# Mutations in a minibinder against a bacterial ABM domain-containing protein

The starting design was a 78-residue minibinder that laid two helices against its target, a bacterial ABM domain-containing protein. All structures and binding effects described here were inferred by computation, and none was observed experimentally.

Target sequence: MNNNIIEMLTFKIKKEVTEEKILKLSKAFEEALKREVNGFIKRSLSKDCIGNKWIELIWWDSMESASIALDKIPKTCEFKEYCSILEDDESPLIYLKEVTSV

Starting design: NEEKKKKEIKIRSFMKRRIKANMKFIEKLAEEAKDSDDPESSRKALELIERVSKRIDNLMEWFEEMEKEEEEKEKKKQ

Modelled complex:
């Protein structure tokens, strides 16, 4: 059975950065994902209702596709600009196997 | 300049998280390949391990290139 893979990571965003800028850079990064990796399915960016943590989920069609992104994505200007407004919280990145979806 | 250097540090930081996750993934694939009764499934797992390992190596080489460029710029600046 070939399940989708969900890449989950958390981070914080620098306090001085507006949500307008976050959304603009996030959208540009998402476009780079679609452009560079054929197995990219979709992405969501969420903010913790209570805290200052952000959660990014990326759906890949396989672990192979997720690993291809290792080589492709860090070289893009969109990823460079997006990362510049983030703060690493040193949480591990987790790959999840999607068991059910609606 | 300082802005470019800060961006490169951030890229390396976030990509290291992905490297760690992919290393754990191939480690698990190796365990599953050892436990598998299906030689074809084991072969496919080992081939995927090899491809993912190479992508990790390529990224690590790219980081080393960035580090060397930064060191050369710092020496010329001084």
């Amino acid at each position: 059975m070939n399940n989708n893979i969900i890449e989950m990571l958390t981070f914080k965003i620098k306090k001085e950065v507006t949500e307008e800028k976050i959304l603009k850079l996030s959208k540009a990064f998402e476009e780079a994902l679609k452009r560079e990796v054929n197995g990219f399915i979709k992405r969501s960016l969420s903010k913790d209702c209570i805290g200052n943590k952000w959660i990014e989920l990326i759906w890949w069609d396989s672990m192979e596709s997720a690993s291809i992104a290792l080589d492709k994505i860090p070289k893009t200007c969109e990823f460079k600009e997006y990362c510049s407004i983030l703060e690493d919280d040193e949480s591990p990145l987790i790959y999840l196997k999607e068991v059910t979806s609606v | 300049n300082e802005e470019k250097k800060k961006k490169e540090i951030k890229i390396r930081s976030f990509m290291k998280r992905r490297i760690k996750a992919n290393m754990k993934f191939i480690e698990k694939l190796a365990e599953e390949a050892k436990d598998s009764d299906d030689p074809e499934s084991s072969r496919k797992a080992l081939e995927l391990i090899e491809r993912v390992s190479k992508r990790i190596d390529n990224l690590m080489e790219w980081f080393e290139e960035m580090e060397k460029e930064e060191e050369e710029k710092e020496k010329k600046k001084q």

On binder helix 1, Ile11, Phe14 and Met15 covered a hydrophobic patch that included the target's Leu9, Leu70, Pro74, Phe79 and Leu86. Around them, binder Lys7, Arg17 and Arg18 formed salt bridges with acidic target residues. Helix 2 ran from target Glu64, which paired with binder Arg51 and Arg55, to target Pro74 and Lys75, which lay against binder Trp62. Each mutant was made from the running best, initially this design, and compared with it.

1. Met15 to Phe ranked worse and was not kept. The methionine, on helix 1, had touched target Leu70, Pro74 and Phe79, whereas the ring missed Leu70. Binder Lys7 also lost its salt bridge to target Glu81, and binder Lys10 its contacts with target Cys83 and Leu86. A rigid ring may have fitted the patch less well than a flexible chain, disturbing the helix nearby.

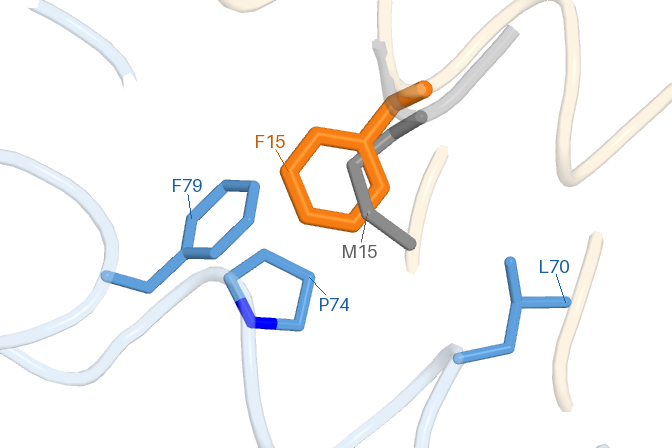
Met15 to Phe beside target Leu70, Pro74 and Phe79, with the old side chain in gray, the new one in orange and target residues in blue. Only one of the repeated predictions is pictured each time, with dashes for its possible hydrogen bonds; some don't hold up in repeat predictions, and the text doesn't count them.

2. Leu59 to Asn, on helix 2, was predicted to be severely damaging. Like the leucine, the asparagine lay against target Leu70, and it added hydrogen bonds to that residue's backbone and to target Asp71. Elsewhere, binder Phe14, Asn22 and Trp62 lost packing against target Glu87, Tyr95 and Lys75, respectively. The new bonds probably could not repay the cost of putting a polar amide in a hydrophobic spot.

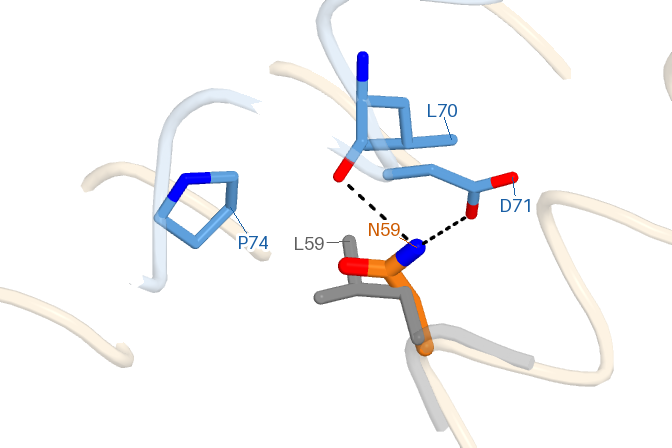
Leu59 to Asn, with target Leu70, Asp71 and Pro74.

3. Ile11 to Met together with Ser13 to Lys ranked higher, and this mutant became the running best. Met11 kept the isoleucine's contacts with target Phe79 and Lys80 and extended to Pro74. Lys13 replaced a hydrogen bond to target Asp88 with a salt bridge. Binder Lys10 also paired with Asp88, in place of binder Arg17, and binder Glu8 paired with target Lys80, although binder Phe14 lost some packing. Either fuller hydrophobic coverage or better charge pairing could have helped.

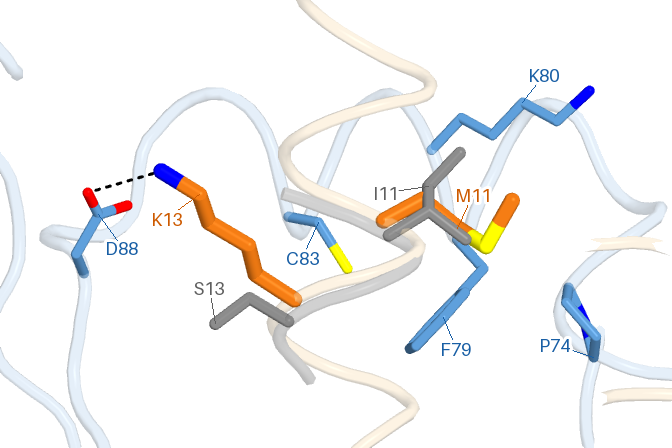
Ile11 to Met and Ser13 to Lys, with target Pro74, Phe79, Lys80 and Asp88.

4. Ala21 to Asp with Arg51 to His ranked far lower. The complex could not be modelled reliably, so the new contacts were unknown. Ala21, on helix 1, had sat against target Leu93 and Tyr95, and Arg51, on helix 2, had paired with target Glu64. Burying a carboxylate against hydrophobic side chains is usually costly, but this mutant alone could not show which mutation was responsible.

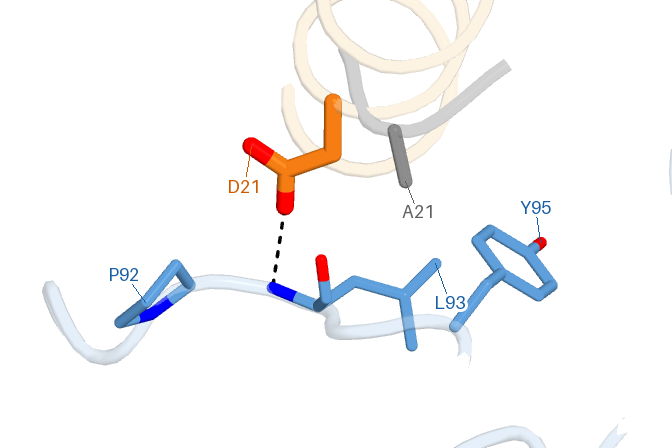
Ala21 to Asp, near target Pro92, Leu93 and Tyr95.

5. Met15 to Gln with Arg51 to Phe was predicted to be tolerated, leaving the running best unchanged. Glutamine, unbranched like methionine, preserved the contacts with target Leu70, Pro74 and Phe79 and hydrogen-bonded to the Leu70 backbone. Phe51 traded the salt bridge to target Glu64 for packing against Glu64 and Ile68. Binder Arg55 lost its polar bonds to target Glu64 and Ser67, while binder Leu59 gained contact with target Asp71 and Pro74. The gains and losses may have cancelled.

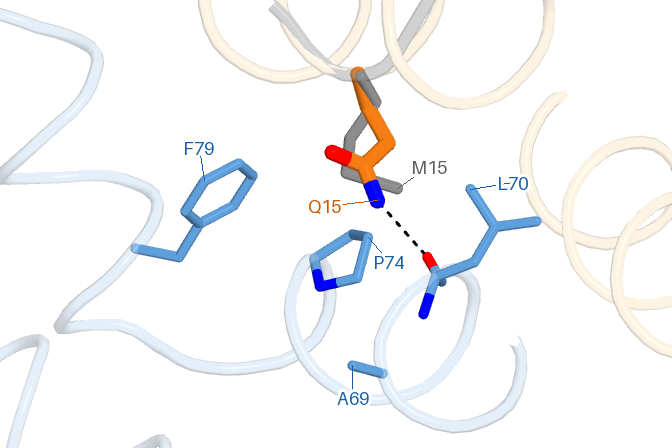
Met15 to Gln, among target Ala69, Leu70, Pro74 and Phe79.

6. Lys10 to Arg ranked about the same and was not adopted. The arginine kept the hydrogen bond to the backbone of target Leu86 and bonded to that of Cys83, but it gave up the salt bridge to target Asp88 and sat near the positive charge of target Lys14. Binder Arg17 took over the pairing with Asp88 while losing other contacts, so the polar network seemed to rearrange without net benefit.

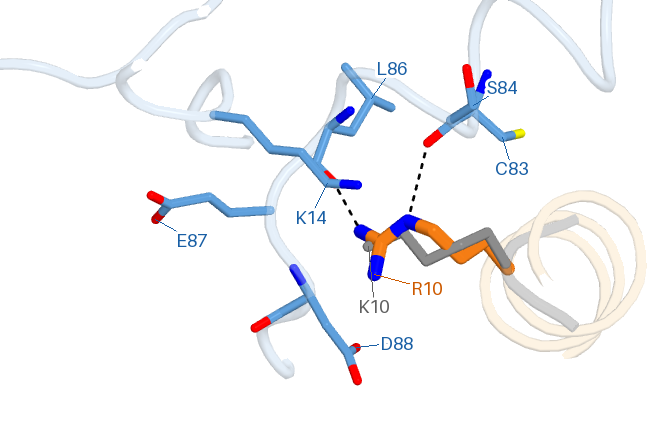
Lys10 to Arg, with target Lys14, Cys83, Leu86 and Asp88.

7. Arg17 to Lys was predicted to be advantageous and joined Met11 and Lys13 in the running best. From helix 1, the arginine had pressed against target Leu9, Asp89 and Ser91 and hydrogen-bonded to the backbone of Thr10 and Ser91. The lysine concentrated on the target loop, bonding to the backbone of Asp89 and Ser91 and forming a salt bridge with Asp89. Binder Arg18 shifted from target Leu70 to Phe79. A compact ammonium group may have suited this acidic loop better than a broad guanidinium.

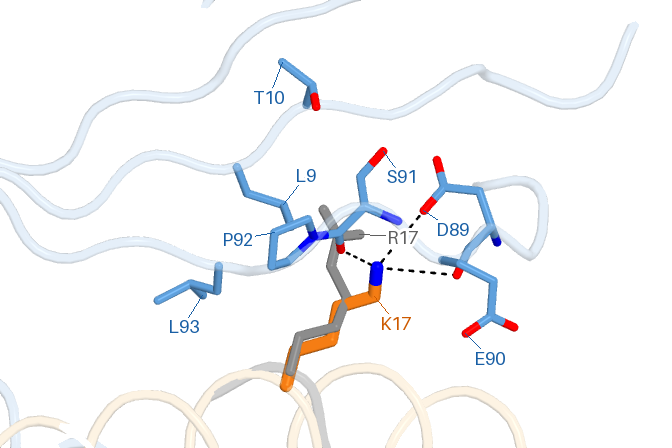
Arg17 to Lys, with target Leu9, Thr10, Asp89 and Ser91.

8. Asn22 to His left predicted affinity about level and was not carried forward. The asparagine, on helix 1, had touched target Leu70 and hydrogen-bonded to Tyr95. The larger histidine still touched both and also reached target Met63, Ala66 and Ser67, but its hydrogen bond went to the Ser67 backbone. The wider contact perhaps only made up for the lost bond to Tyr95.

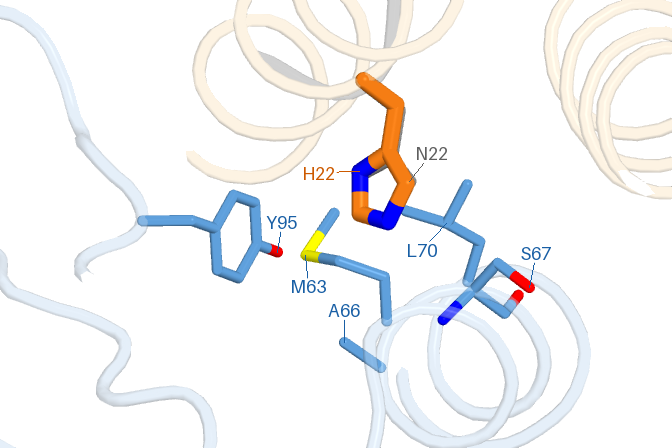
Asn22 to His, among target Met63, Ala66, Ser67, Leu70 and Tyr95.

9. Leu48 to Lys was predicted to be tolerated, with no gain. The leucine, on helix 2, had rested against target Glu64. Despite its complementary charge, the lysine only grazed that residue and formed no salt bridge, which suggested that the leucine's contact had contributed little.

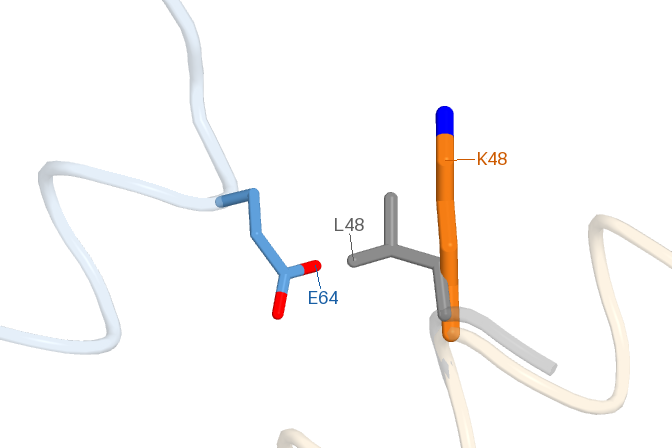
Leu48 to Lys, beside target Glu64.

10. With Lys7 changed to Leu, predicted affinity was lower. The lysine, early in helix 1, had lain along target Glu81 and Ser84 and formed a salt bridge with Glu81. The leucine instead touched target Lys80, Cys83 and Ser84. A new salt bridge between binder Lys13 and target Glu90 came with lost packing at binder Lys10 and Arg18. Charge pairing appeared to be worth more at position 7 than added hydrophobic surface.

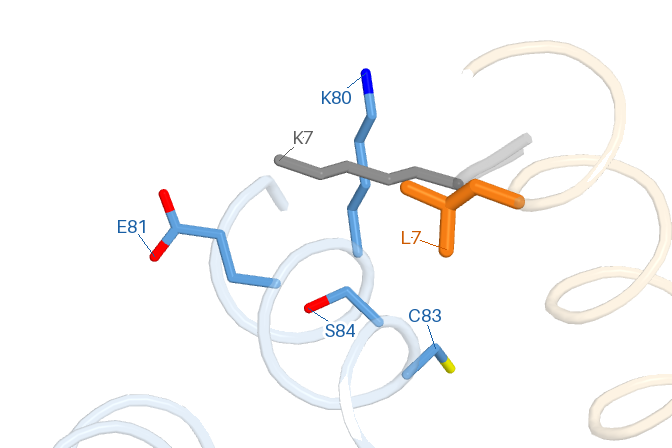
Lys7 to Leu, with target Lys80, Glu81, Cys83 and Ser84.

11. Asn22 to His combined with Leu48 to Lys ranked level with the running best, as each had separately. His22 again spread onto target Met63, Ala66 and Ser67, this time with no hydrogen bond to replace the one to target Tyr95. Lys48 had no lasting contact with target Glu64 or its neighbours. Neither mutation was kept.

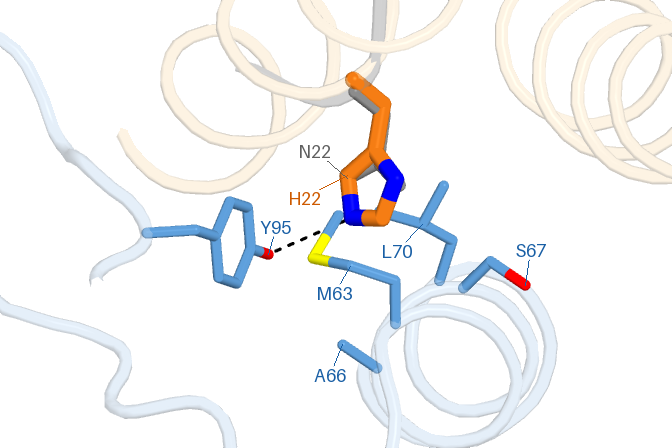
Asn22 to His in the double mutant, with target Met63, Ala66, Ser67, Leu70 and Tyr95.

12. Arg51 to His on its own ranked worse. The histidine touched target Glu64 and hydrogen-bonded to its backbone and to target Ser67, but the salt bridge was gone, as were the bonds from binder Arg55 to those residues. Mutant 5, with Phe51, had absorbed similar losses, so they did not fully explain the result. The milder drop than in mutant 4 suggested that Asp21 had added to the damage there.

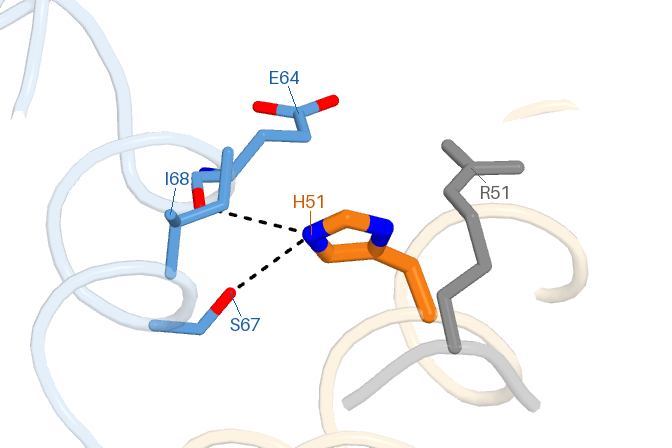
Arg51 to His, with target Glu64, Ser67 and Ile68.

13. Arg55 to Glu was predicted to be damaging. The glutamate stayed against target Ser67 and Ile68 but made neither the arginine's salt bridge to target Glu64 nor its hydrogen bond to Ser67. Losing these bonds was a likely cause, and a negative charge was probably unwelcome on this acidic stretch of target helix.

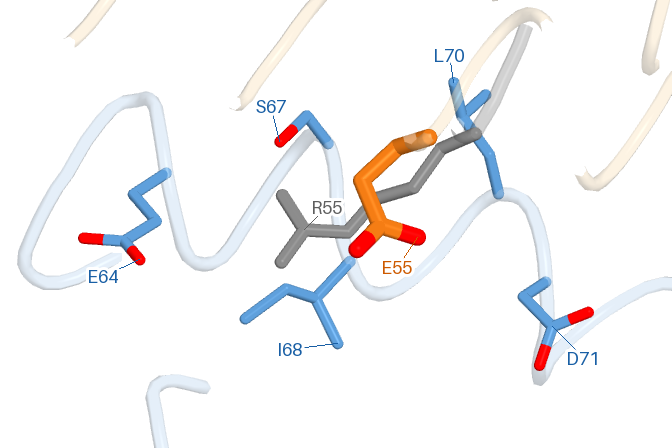
Arg55 to Glu, with target Glu64, Ser67, Ile68 and Asp71.

14. Arg55 to Ala ranked lower. The short side chain only brushed target Ser67 and Asp71, giving up the arginine's polar bonds and its contact with target Ile68. A new hydrogen bond from binder Asn22 to Ser67 did not compensate. Since a neutral replacement also fared poorly, the arginine's own interactions seemed to matter, beyond any repulsion of glutamate.

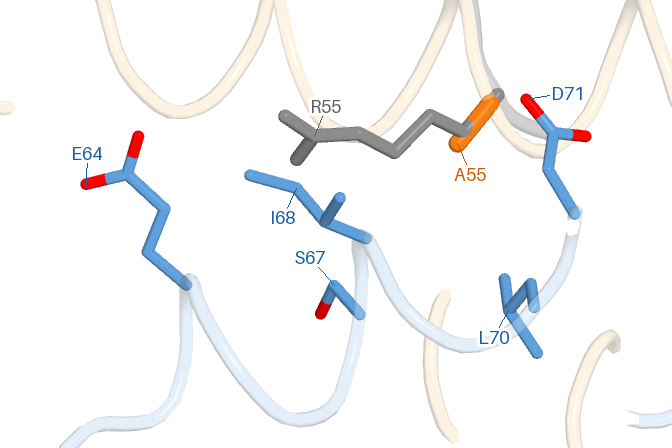
Arg55 to Ala, near target Glu64, Ser67, Ile68 and Asp71.

15. Phe25 to Tyr with Leu48 to Lys made little difference to predicted affinity, and the running best stood. Either ring at position 25, on helix 1, lay against target Met63, and the added hydroxyl found no partner on the target. Lys48 again made no stable contact, and binder Val52 parted from target Ser67 at no evident cost.

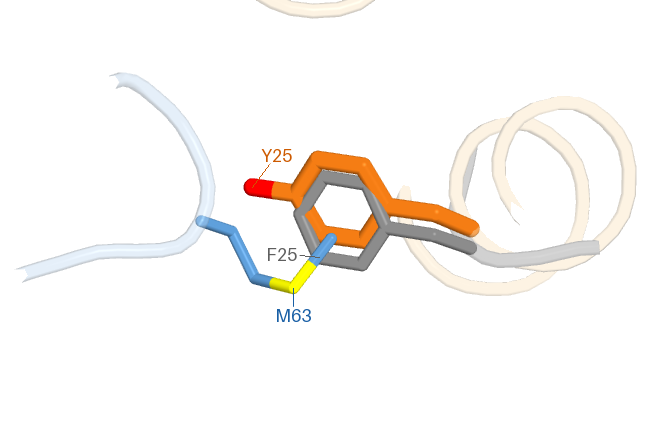
Phe25 to Tyr, beside target Met63.

16. Lys10 to Gln with Phe14 to Met was predicted to be tolerated but was not retained. Gln10 kept the contacts with target Cys83 and the Leu86 backbone, and a hydrogen bond replaced the salt bridge to target Asp88. Removing the positive charge near target Lys14 may have offset that exchange. Met14 touched target Leu9, Cys83 and Leu86 just as the phenylalanine had, suggesting that an aromatic ring was not essential.

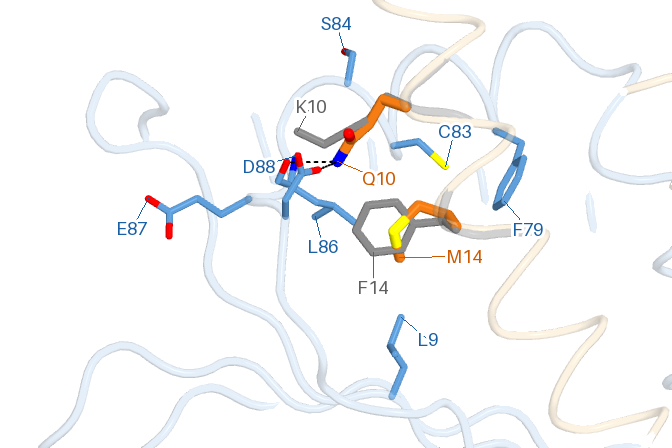
Lys10 to Gln and Phe14 to Met, with target Leu9, Cys83, Leu86 and Asp88.

17. Lys13 to Gly ranked about the same, and the lysine stayed. Removing the side chain abolished its salt bridge to target Asp88, which may have been dispensable because binder Lys10 also paired with that residue. This pointed to Met11 as the likelier source of the gain in mutant 3, although that mutation was never tested alone.

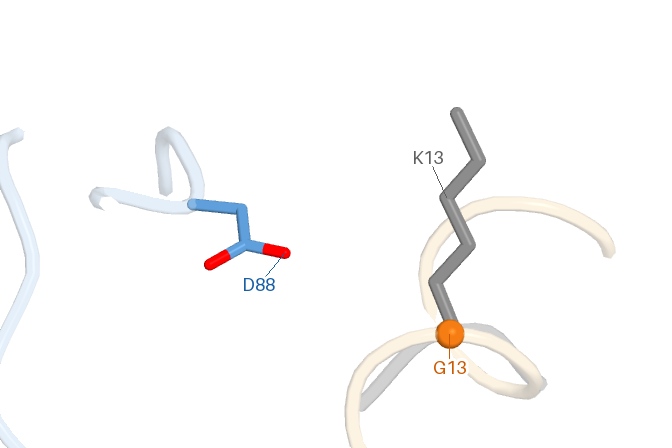
Lys13 to Gly, beside target Asp88.

18. For Met15 to Val with Leu48 to Glu, predicted affinity was lower. The shorter, branched valine touched target Pro74 and Phe79 but no longer reached Leu70. Glu48 put a negative charge next to target Glu64, where the leucine had rested, and binder Val52 lost contact with target Ser67. Poorer packing, repulsion or both could have been responsible.

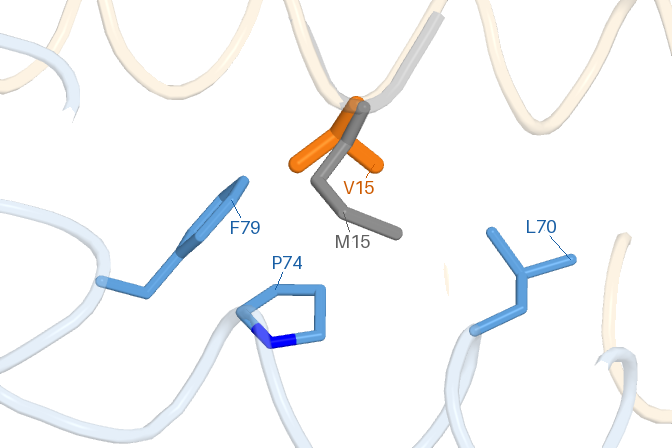
Met15 to Val, with target Leu70, Pro74 and Phe79.

The best design overall was mutant 7, which carried Ile11 to Met, Ser13 to Lys and Arg17 to Lys. It ranked far better than the starting design, and its interface was predicted with confidence.

Final design: NEEKKKKEIKMRKFMKKRIKANMKFIEKLAEEAKDSDDPESSRKALELIERVSKRIDNLMEWFEEMEKEEEEKEKKKQ

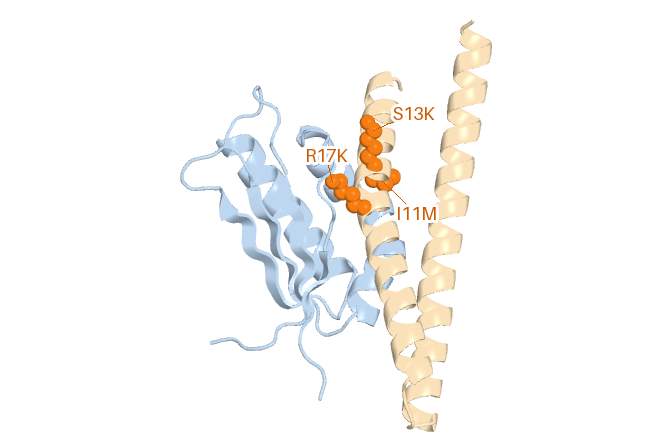
The whole final complex, with the target in pale blue, the binder in pale orange and the side chains that differ from the start as orange spheres.

For this target, the predictions favored a hydrophobic centre made of binder positions 11, 14, 15 and 59, covering target Leu9, Leu70, Pro74, Phe79 and Leu86. That meant probably Met at 11, Phe or perhaps Met at 14, Leu at 59, and at 15 a flexible, unbranched chain long enough to reach Leu70. Around the centre they favored positive binder residues facing the target's acids: Lys7 for Glu81, Lys17 for the Asp89 loop, and Arg55 and, less clearly, Arg51 for Glu64. Binder positions 10, 13, 22, 25 and 48 accepted some substitutions without gain.

The predictions disfavored Asn at 59 most clearly among single mutations, along with Phe at 15, Leu at 7, His at 51 and either replacement of Arg55. On evidence from double mutants only, they also argued against Val at 15, an acid at 48 beside target Glu64, and an acid in place of the small Ala21 against target Leu93 and Tyr95.